# Fitting a helical minibinder to aspartate 1-decarboxylase

The site on Mucilaginibacter aspartate 1-decarboxylase poses a mixed chemical problem. Its strands expose aromatic and aliphatic side chains close to charges of both signs, and a neighbouring loop offers bare backbone. A 67-residue, two-helix binder has to cover the greasy parts without stranding polar groups. All structures and binding changes here come from computer modelling of the interface, with nothing measured.

Target sequence: MDLTSSLLKSEIQYVLVNRIYPDGEDYLLLDEEILEAAKILENERVLIFNHNNGATFETYVLKAGKGSHACFVCGSATRLVHAGDHINILSYARWVTGPPPTEYPFIIVLFKNQLPLQH

Starting binder: SMQAQLDEYFDKEVEVQAPLRARRKKVRKFQRETGDAKEAKRLLQEIDKDEDKFSAKQRKRYDEITQ

Predicted starting complex, target first:
Amino acid sequence: MDLTSSLLKSEIQYVLVNRIYPDGEDYLLLDEEILEAAKILENERVLIFNHNNGATFETYVLKAGKGSHACFVCGSATRLVHAGDHINILSYARWVTGPPPTEYPFIIVLFKNQLPLQH
Amino acid sequence: SMQAQLDEYFDKEVEVQAPLRARRKKVRKFQRETGDAKEAKRLLQEIDKDEDKFSAKQRKRYDEITQ
Repeated sequence: MDLTSSLLKSEIQYVLVNRIYPDGEDYLLLDEEILEAAKILENERVLIFNHNNGATFETYVLKAGKGSHACFVCGSATRLVHAGDHINILSYARWVTGPPPTEYPFIIVLFKNQLPLQH
Repeated sequence: SMQAQLDEYFDKEVEVQAPLRARRKKVRKFQRETGDAKEAKRLLQEIDKDEDKFSAKQRKRYDEITQ
């Protein structure tokens, strides 16, 4: 019997969305430094929670330059998000049968994307 | 204004990252079609060097805008 569970692997909390780009395909463009810290791969599908309006949606991630401070929501998901919103980005792993690990890297990352104009 | 400078900064990040992704996609396609992993590695290293130069400029510019 093959049983799988979707376990929270990592969460990036309170990320400031710098820009939105409504044209083109759906993705999240995110600073590679933060992706590395959260152990999220380029092209990985993630769940987004928007603190400002309560919306949730899935998208995939693409990398922006390391240390760029970039967090852009692109494509049709921009109907659910505005520049200046704060989001959580959740990544999941699949666990296939056997005892769950007693230690796994639930990684919580606070992205210090502090712009002088945010309140 | 600072916000106008940050807008230009982030637009530049998008403008550069998209072509870099496209170049990497072409190299991966080349590798799949030919099996030439050695040349694919060389080409990816060239793209990484270009990205590193851009990223260094961007980090400096961000610091200048937000100091």

Each mutant is compared with the parent sequence, the best design up to that point.

## D7Y + D11L + E13K

D7Y + D11L + E13K is expected to be a much weaker binder. In the parent sequence, binder D7 and D11 form salt bridges with target R19, while binder E13 hydrogen-bonds to the backbone of target G65. The mutant has no reliable pose, but removing all three carboxylates plausibly undoes these anchors.

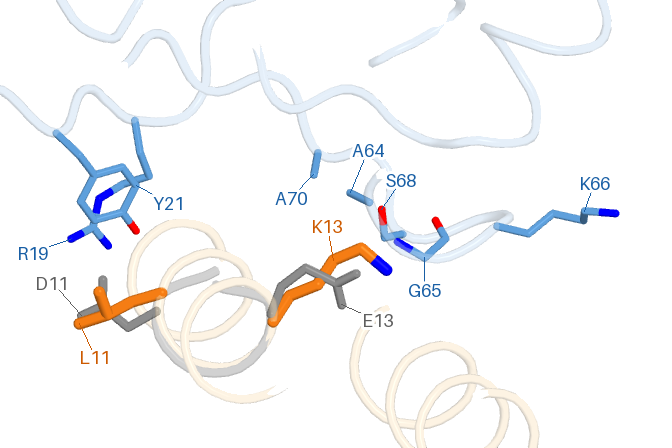
E13K and D11L, overlaid on the parent pose near target R19, Y21 and G65, with old side chains gray, new ones orange and target residues blue. Dashes in these pictures mark polar contacts in a single prediction; the text goes by what most predictions agree on, which may be fewer bonds.

## Q17E + R21W + Y62Q

Q17E + R21W + Y62Q gives a large predicted loss. Binder Q17, R21 and Y62 originally rest against target A64, L62 and H69, respectively. Charge, bulk and aromatic surface change together, and without a dependable model of the complex the cause stays open.

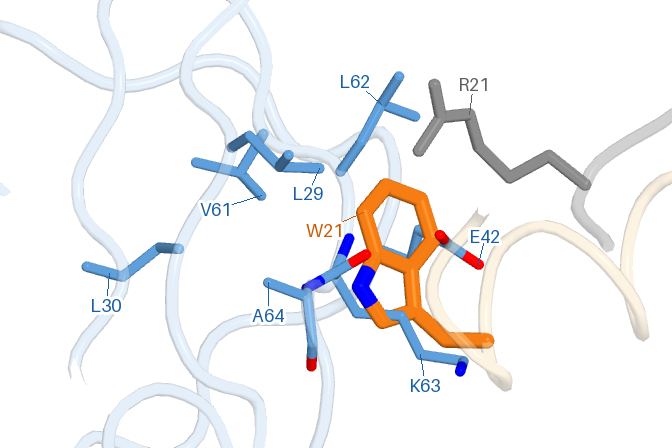
R21W, overlaid on the parent pose near target L29, E42 and L62.

## Q3L + D7L + R24N

For Q3L + D7L + R24N, the prediction is much weaker binding. The model cannot place this mutant with confidence. Binder Q3 has no lasting contact to lose, and binder R24 sits unfavourably near target K63, so suspicion falls on D7L, which cannot keep the salt bridge to target R19.

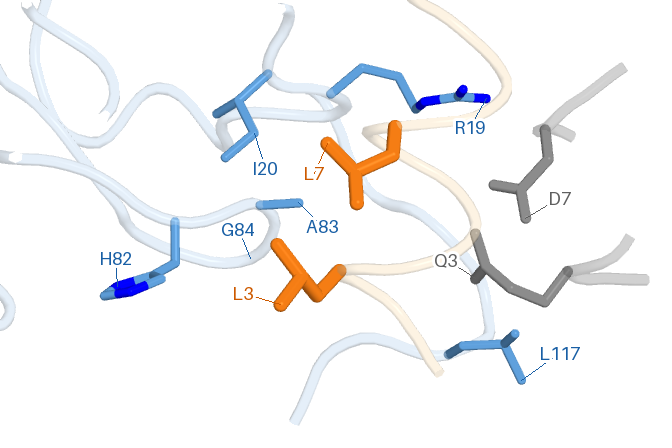
D7L and Q3L, overlaid on the parent pose near target R19, H82 and L117.

## V14F + Q31E

V14F + Q31E is expected to be a much stronger binder. Position 14, on the binder's first helix, touches target Y21 and F72 as either valine or phenylalanine, but the ring probably covers this aromatic patch more fully. That seems to outweigh losing binder D7's backbone hydrogen bond to target R19 and binder E13's contact with target A64. Binder position 31 makes no steady contact in either form, so V14F is the likelier cause, though it is not tested alone. Both replacements enter the parent sequence.

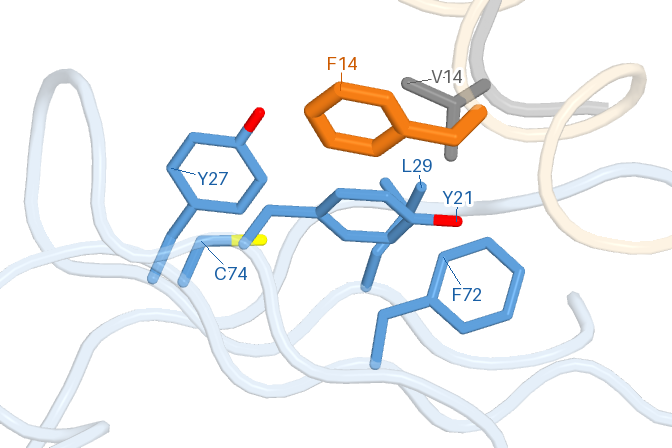
V14F beside target Y21, L29, F72 and C74.

## F14A + R21K

F14A + R21K brings a large predicted loss. Binder A14 still touches target Y21 and F72, but a methyl group buries far less surface than a ring. Binder K21 stays against target L62 while losing the hydrogen bond that arginine makes to target Y27 in this parent sequence. Either change could contribute.

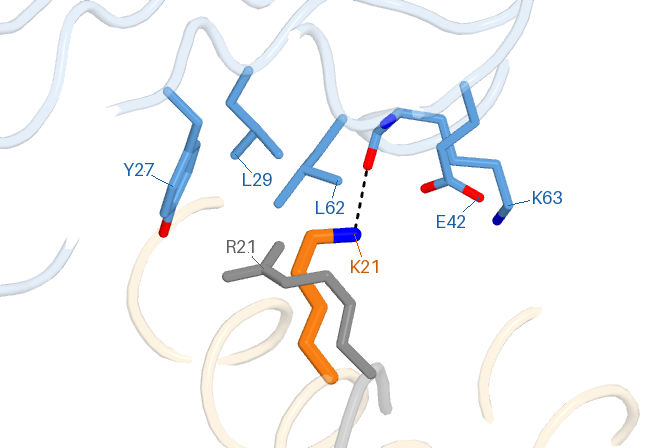
R21K near target Y27, E42 and L62.

## L6I + R59Q + Y62D

With L6I + R59Q + Y62D, predicted binding falls sharply. Binder I6 picks up target P116 and L117, but the second helix loosens its hold. Binder Q59 gives up arginine's hydrogen bond to the target K66 backbone and its packing on G67, and binder D62 only grazes target H69, where tyrosine had packed. Those losses appear to dominate.

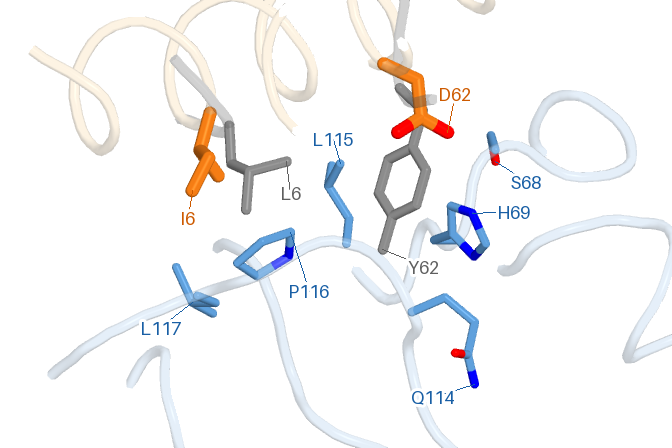
Y62D and L6I near target H69, L115, P116 and L117.

## F10Q + D11W

F10Q + D11W is expected to be a far weaker binder. Binder F10 normally nestles among target N18, R19, H69, A70 and F72, with binder D11 pairing with target R19 and hydrogen-bonding to target Y21. No trustworthy pose emerges, but the replacements put a polar amide in place of the packed ring and a bulky indole in place of the acid.

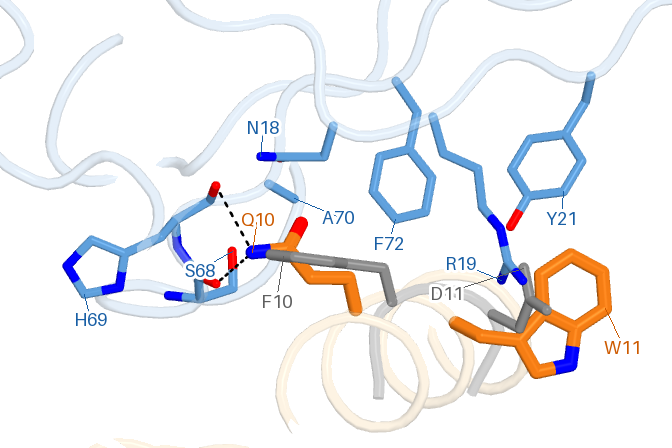
F10Q and D11W near target R19, Y21, A70 and F72.

## F10Y + F14W + Y62T

The outcome for F10Y + F14W + Y62T is a large predicted loss. Binder Y10 no longer packs against target H69 and A70, perhaps because its hydroxyl does not fit. Binder T62 also leaves target H69, for L115. Binder W14 keeps the aromatic contacts and adds a hydrogen bond to target Y27, so its own effect is hard to judge.

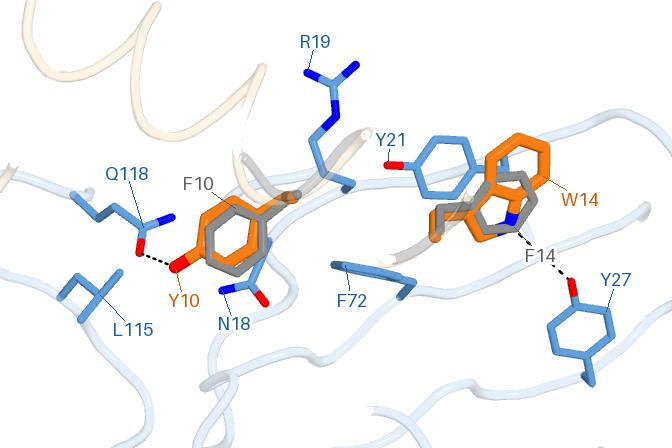
F10Y and F14W near target R19, Y21, Y27 and F72.

## F10M + D11E

F10M + D11E is expected to be a weaker binder. Binder M10 touches the same target residues as phenylalanine, and binder E11 keeps its bonds to target R19 and Y21, so the contacts do not explain the result. Both side chains are more flexible and may cost more to hold in place.

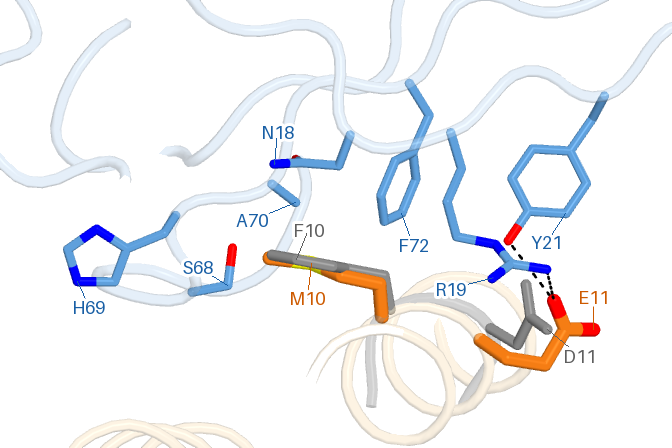
F10M and D11E near target R19, Y21, H69 and F72.

## D7E + E51N + R59K

D7E + E51N + R59K yields a predicted loss. Binder E7 loses the salt bridge to target R19, binder N51 the one to target K63, and binder K59 the hydrogen bond to the target K66 backbone. Binder D48 and S55 take over the latter two partners, which may cushion the change. Keeping a charge evidently need not keep a contact.

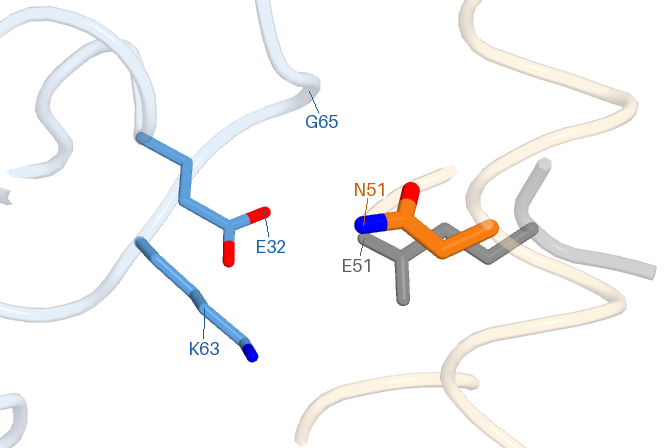
E51N near target E32, K63 and G65.

## Y9M + F10R + R21Y

Y9M + F10R + R21Y is predicted to bind far more weakly, and its pose is unresolved. Methionine cannot reproduce binder Y9's hydrogen bond to the target S68 backbone. Arginine at binder position 10 would bring positive charge beside target R19, and R21Y alters the side chain lying over target L62. Their effects cannot be separated.

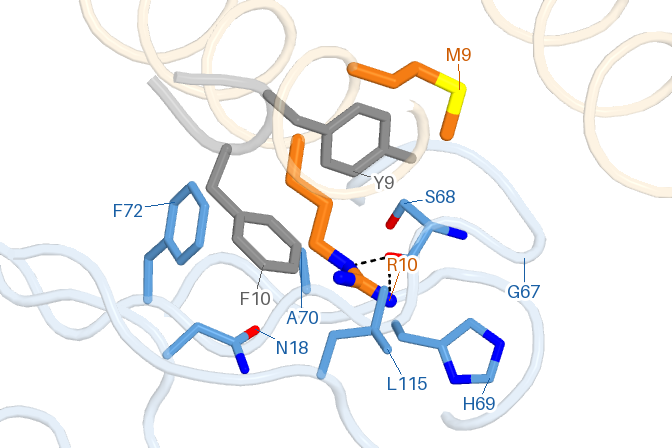
F10R and Y9M near target N18, S68, H69 and F72.

## Y9L + R21F + R24N

Y9L + R21F + R24N is expected to be a weaker binder. Binder L9 loses the bond to target S68, and binder F21 retains target L62 but drops the bond to Y27. Binder F10 also slips away from target H69 and A70. R24N removes a like-charge approach to target K63, but any relief appears insufficient.

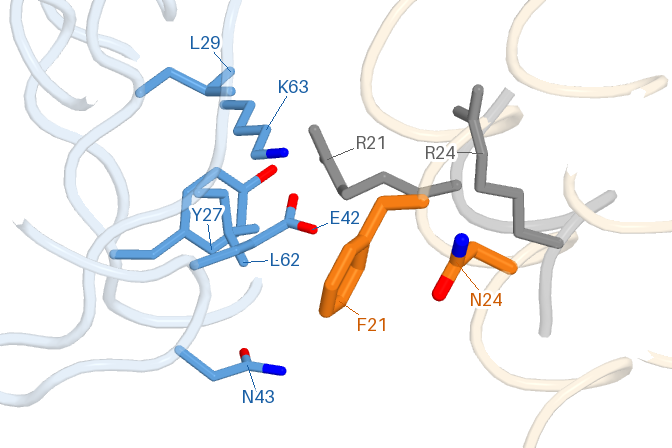
R21F and R24N near target Y27, L62 and K63.

## L6A + F10Q + D11S

A large predicted loss follows L6A + F10Q + D11S, with no credible docking position. Binder L6 has no steady contact in this parent sequence. The likelier causes are the missing ring at binder position 10 and a serine at 11 that cannot form a salt bridge with target R19.

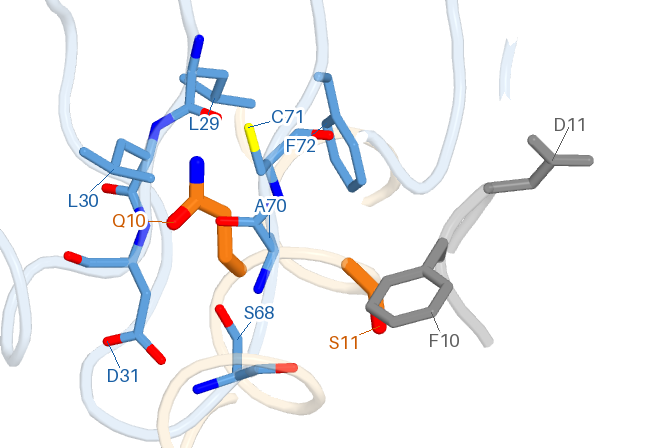
F10Q and D11S, overlaid on the parent pose with target L29, S68, A70 and F72 drawn.

## P19K + D48K + S55D

P19K + D48K + S55D gives a predicted gain. On the second helix, binder S55 only brushes the target loop, whereas D55 packs against target G65 and hydrogen-bonds to the K66 backbone, despite nearing the like charge of target E32. Neither new lysine makes a steady contact, although removing a proline may regularize the first helix. Binder L6 also meets target L115 again, and binder F10 gains a backbone hydrogen bond to target Y21. The credit cannot be divided, and all three replacements join the parent sequence.

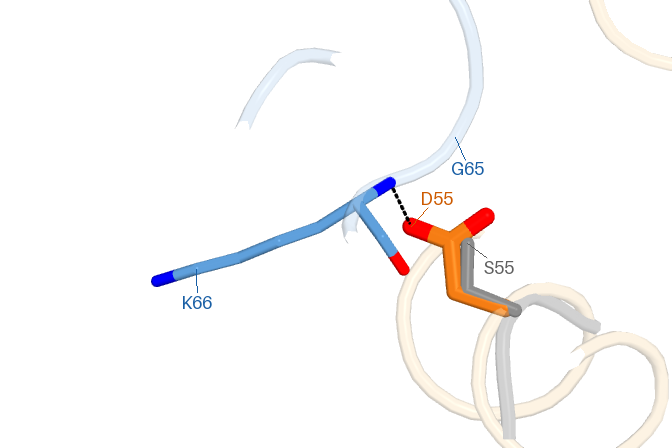
S55D beside target G65 and K66.

## Y9F + E13M + E51D

Y9F + E13M + E51D is expected to be a much weaker binder. Without its hydroxyl, binder F9 loses the hydrogen bond to the target S68 backbone. Binder M13 keeps its packing on target S68 and F72 but loses the bond to G65, and the shorter binder D51 no longer reaches target K63. Together these changes probably loosen the hold along the loop.

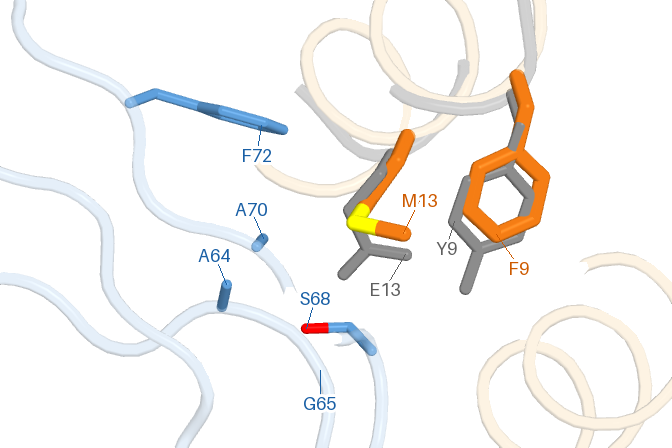
E13M and Y9F near target G65, S68 and F72.

## F10T + D11I + Q17L

For F10T + D11I + Q17L, the predicted loss is large and the pose too uncertain to read. Threonine is probably too small to replace the ring at binder position 10, and isoleucine offers no polar partner to target R19 or Y21. The effect of Q17L, at the binder's contact with target A64, is unknown.

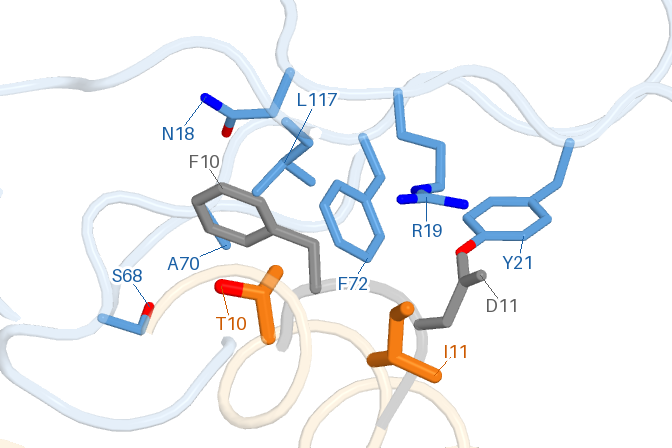
F10T and D11I near target R19, Y21, A70 and F72.

## F10L + D11N + R21E

F10L + D11N + R21E is expected to be a far weaker binder. Binder L10 misses target H69 and A70, neutral binder N11 only skims target R19 and Y21, and binder E21 brings negative charge near target E42. Binder D55 and R59 also lose contacts with the loop. A new salt bridge from binder K25 to target E25 apparently cannot compensate.

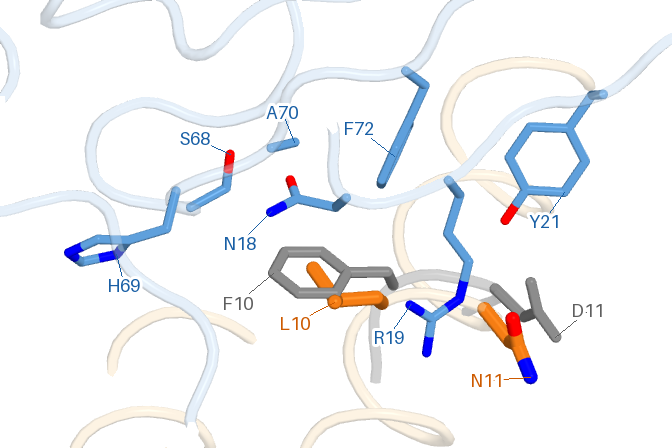
F10L and D11N near target R19, Y21, H69 and A70.

## What the target wants

The best design carries V14F + P19K + Q31E + D48K + S55D. It has a confidently modelled interface and is expected to be a much stronger binder than the starting sequence.

Final binder: SMQAQLDEYFDKEFEVQAKLRARRKKVRKFERETGDAKEAKRLLQEIKKDEDKFDAKQRKRYDEITQ

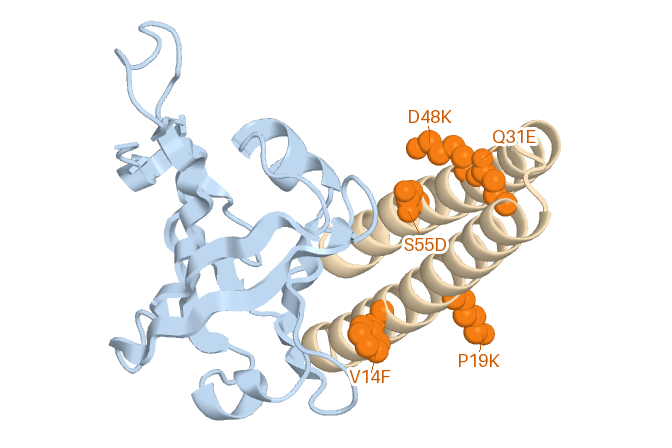
The final complex, with the target pale blue, the binder pale orange and side chains that differ from the start as orange spheres.

The predictions favor phenylalanines at binder positions 10 and 14. The first fits among target N18, R19, H69, A70 and F72, and the second covers target Y21, L29, F72 and C74. Beside them, aspartates at binder positions 7 and 11 pair with target R19.

Along the target loop, the models favor side chains that hydrogen-bond to backbone: binder E13 to target G65, binder Y9 to target S68, and binder D55 and R59 to target K66. Binder E51 has the length to reach target K63, while binder R21 and Y62 supply packing against target L62 and H69.

The changes to avoid, on these predictions, are shrinking either phenylalanine, making position 10 polar, neutralizing the acids facing target R19, and removing the groups that bond to the loop. Even mutants with conservative swaps show predicted losses, though every mutant combines replacements, so each individual preference remains an inference.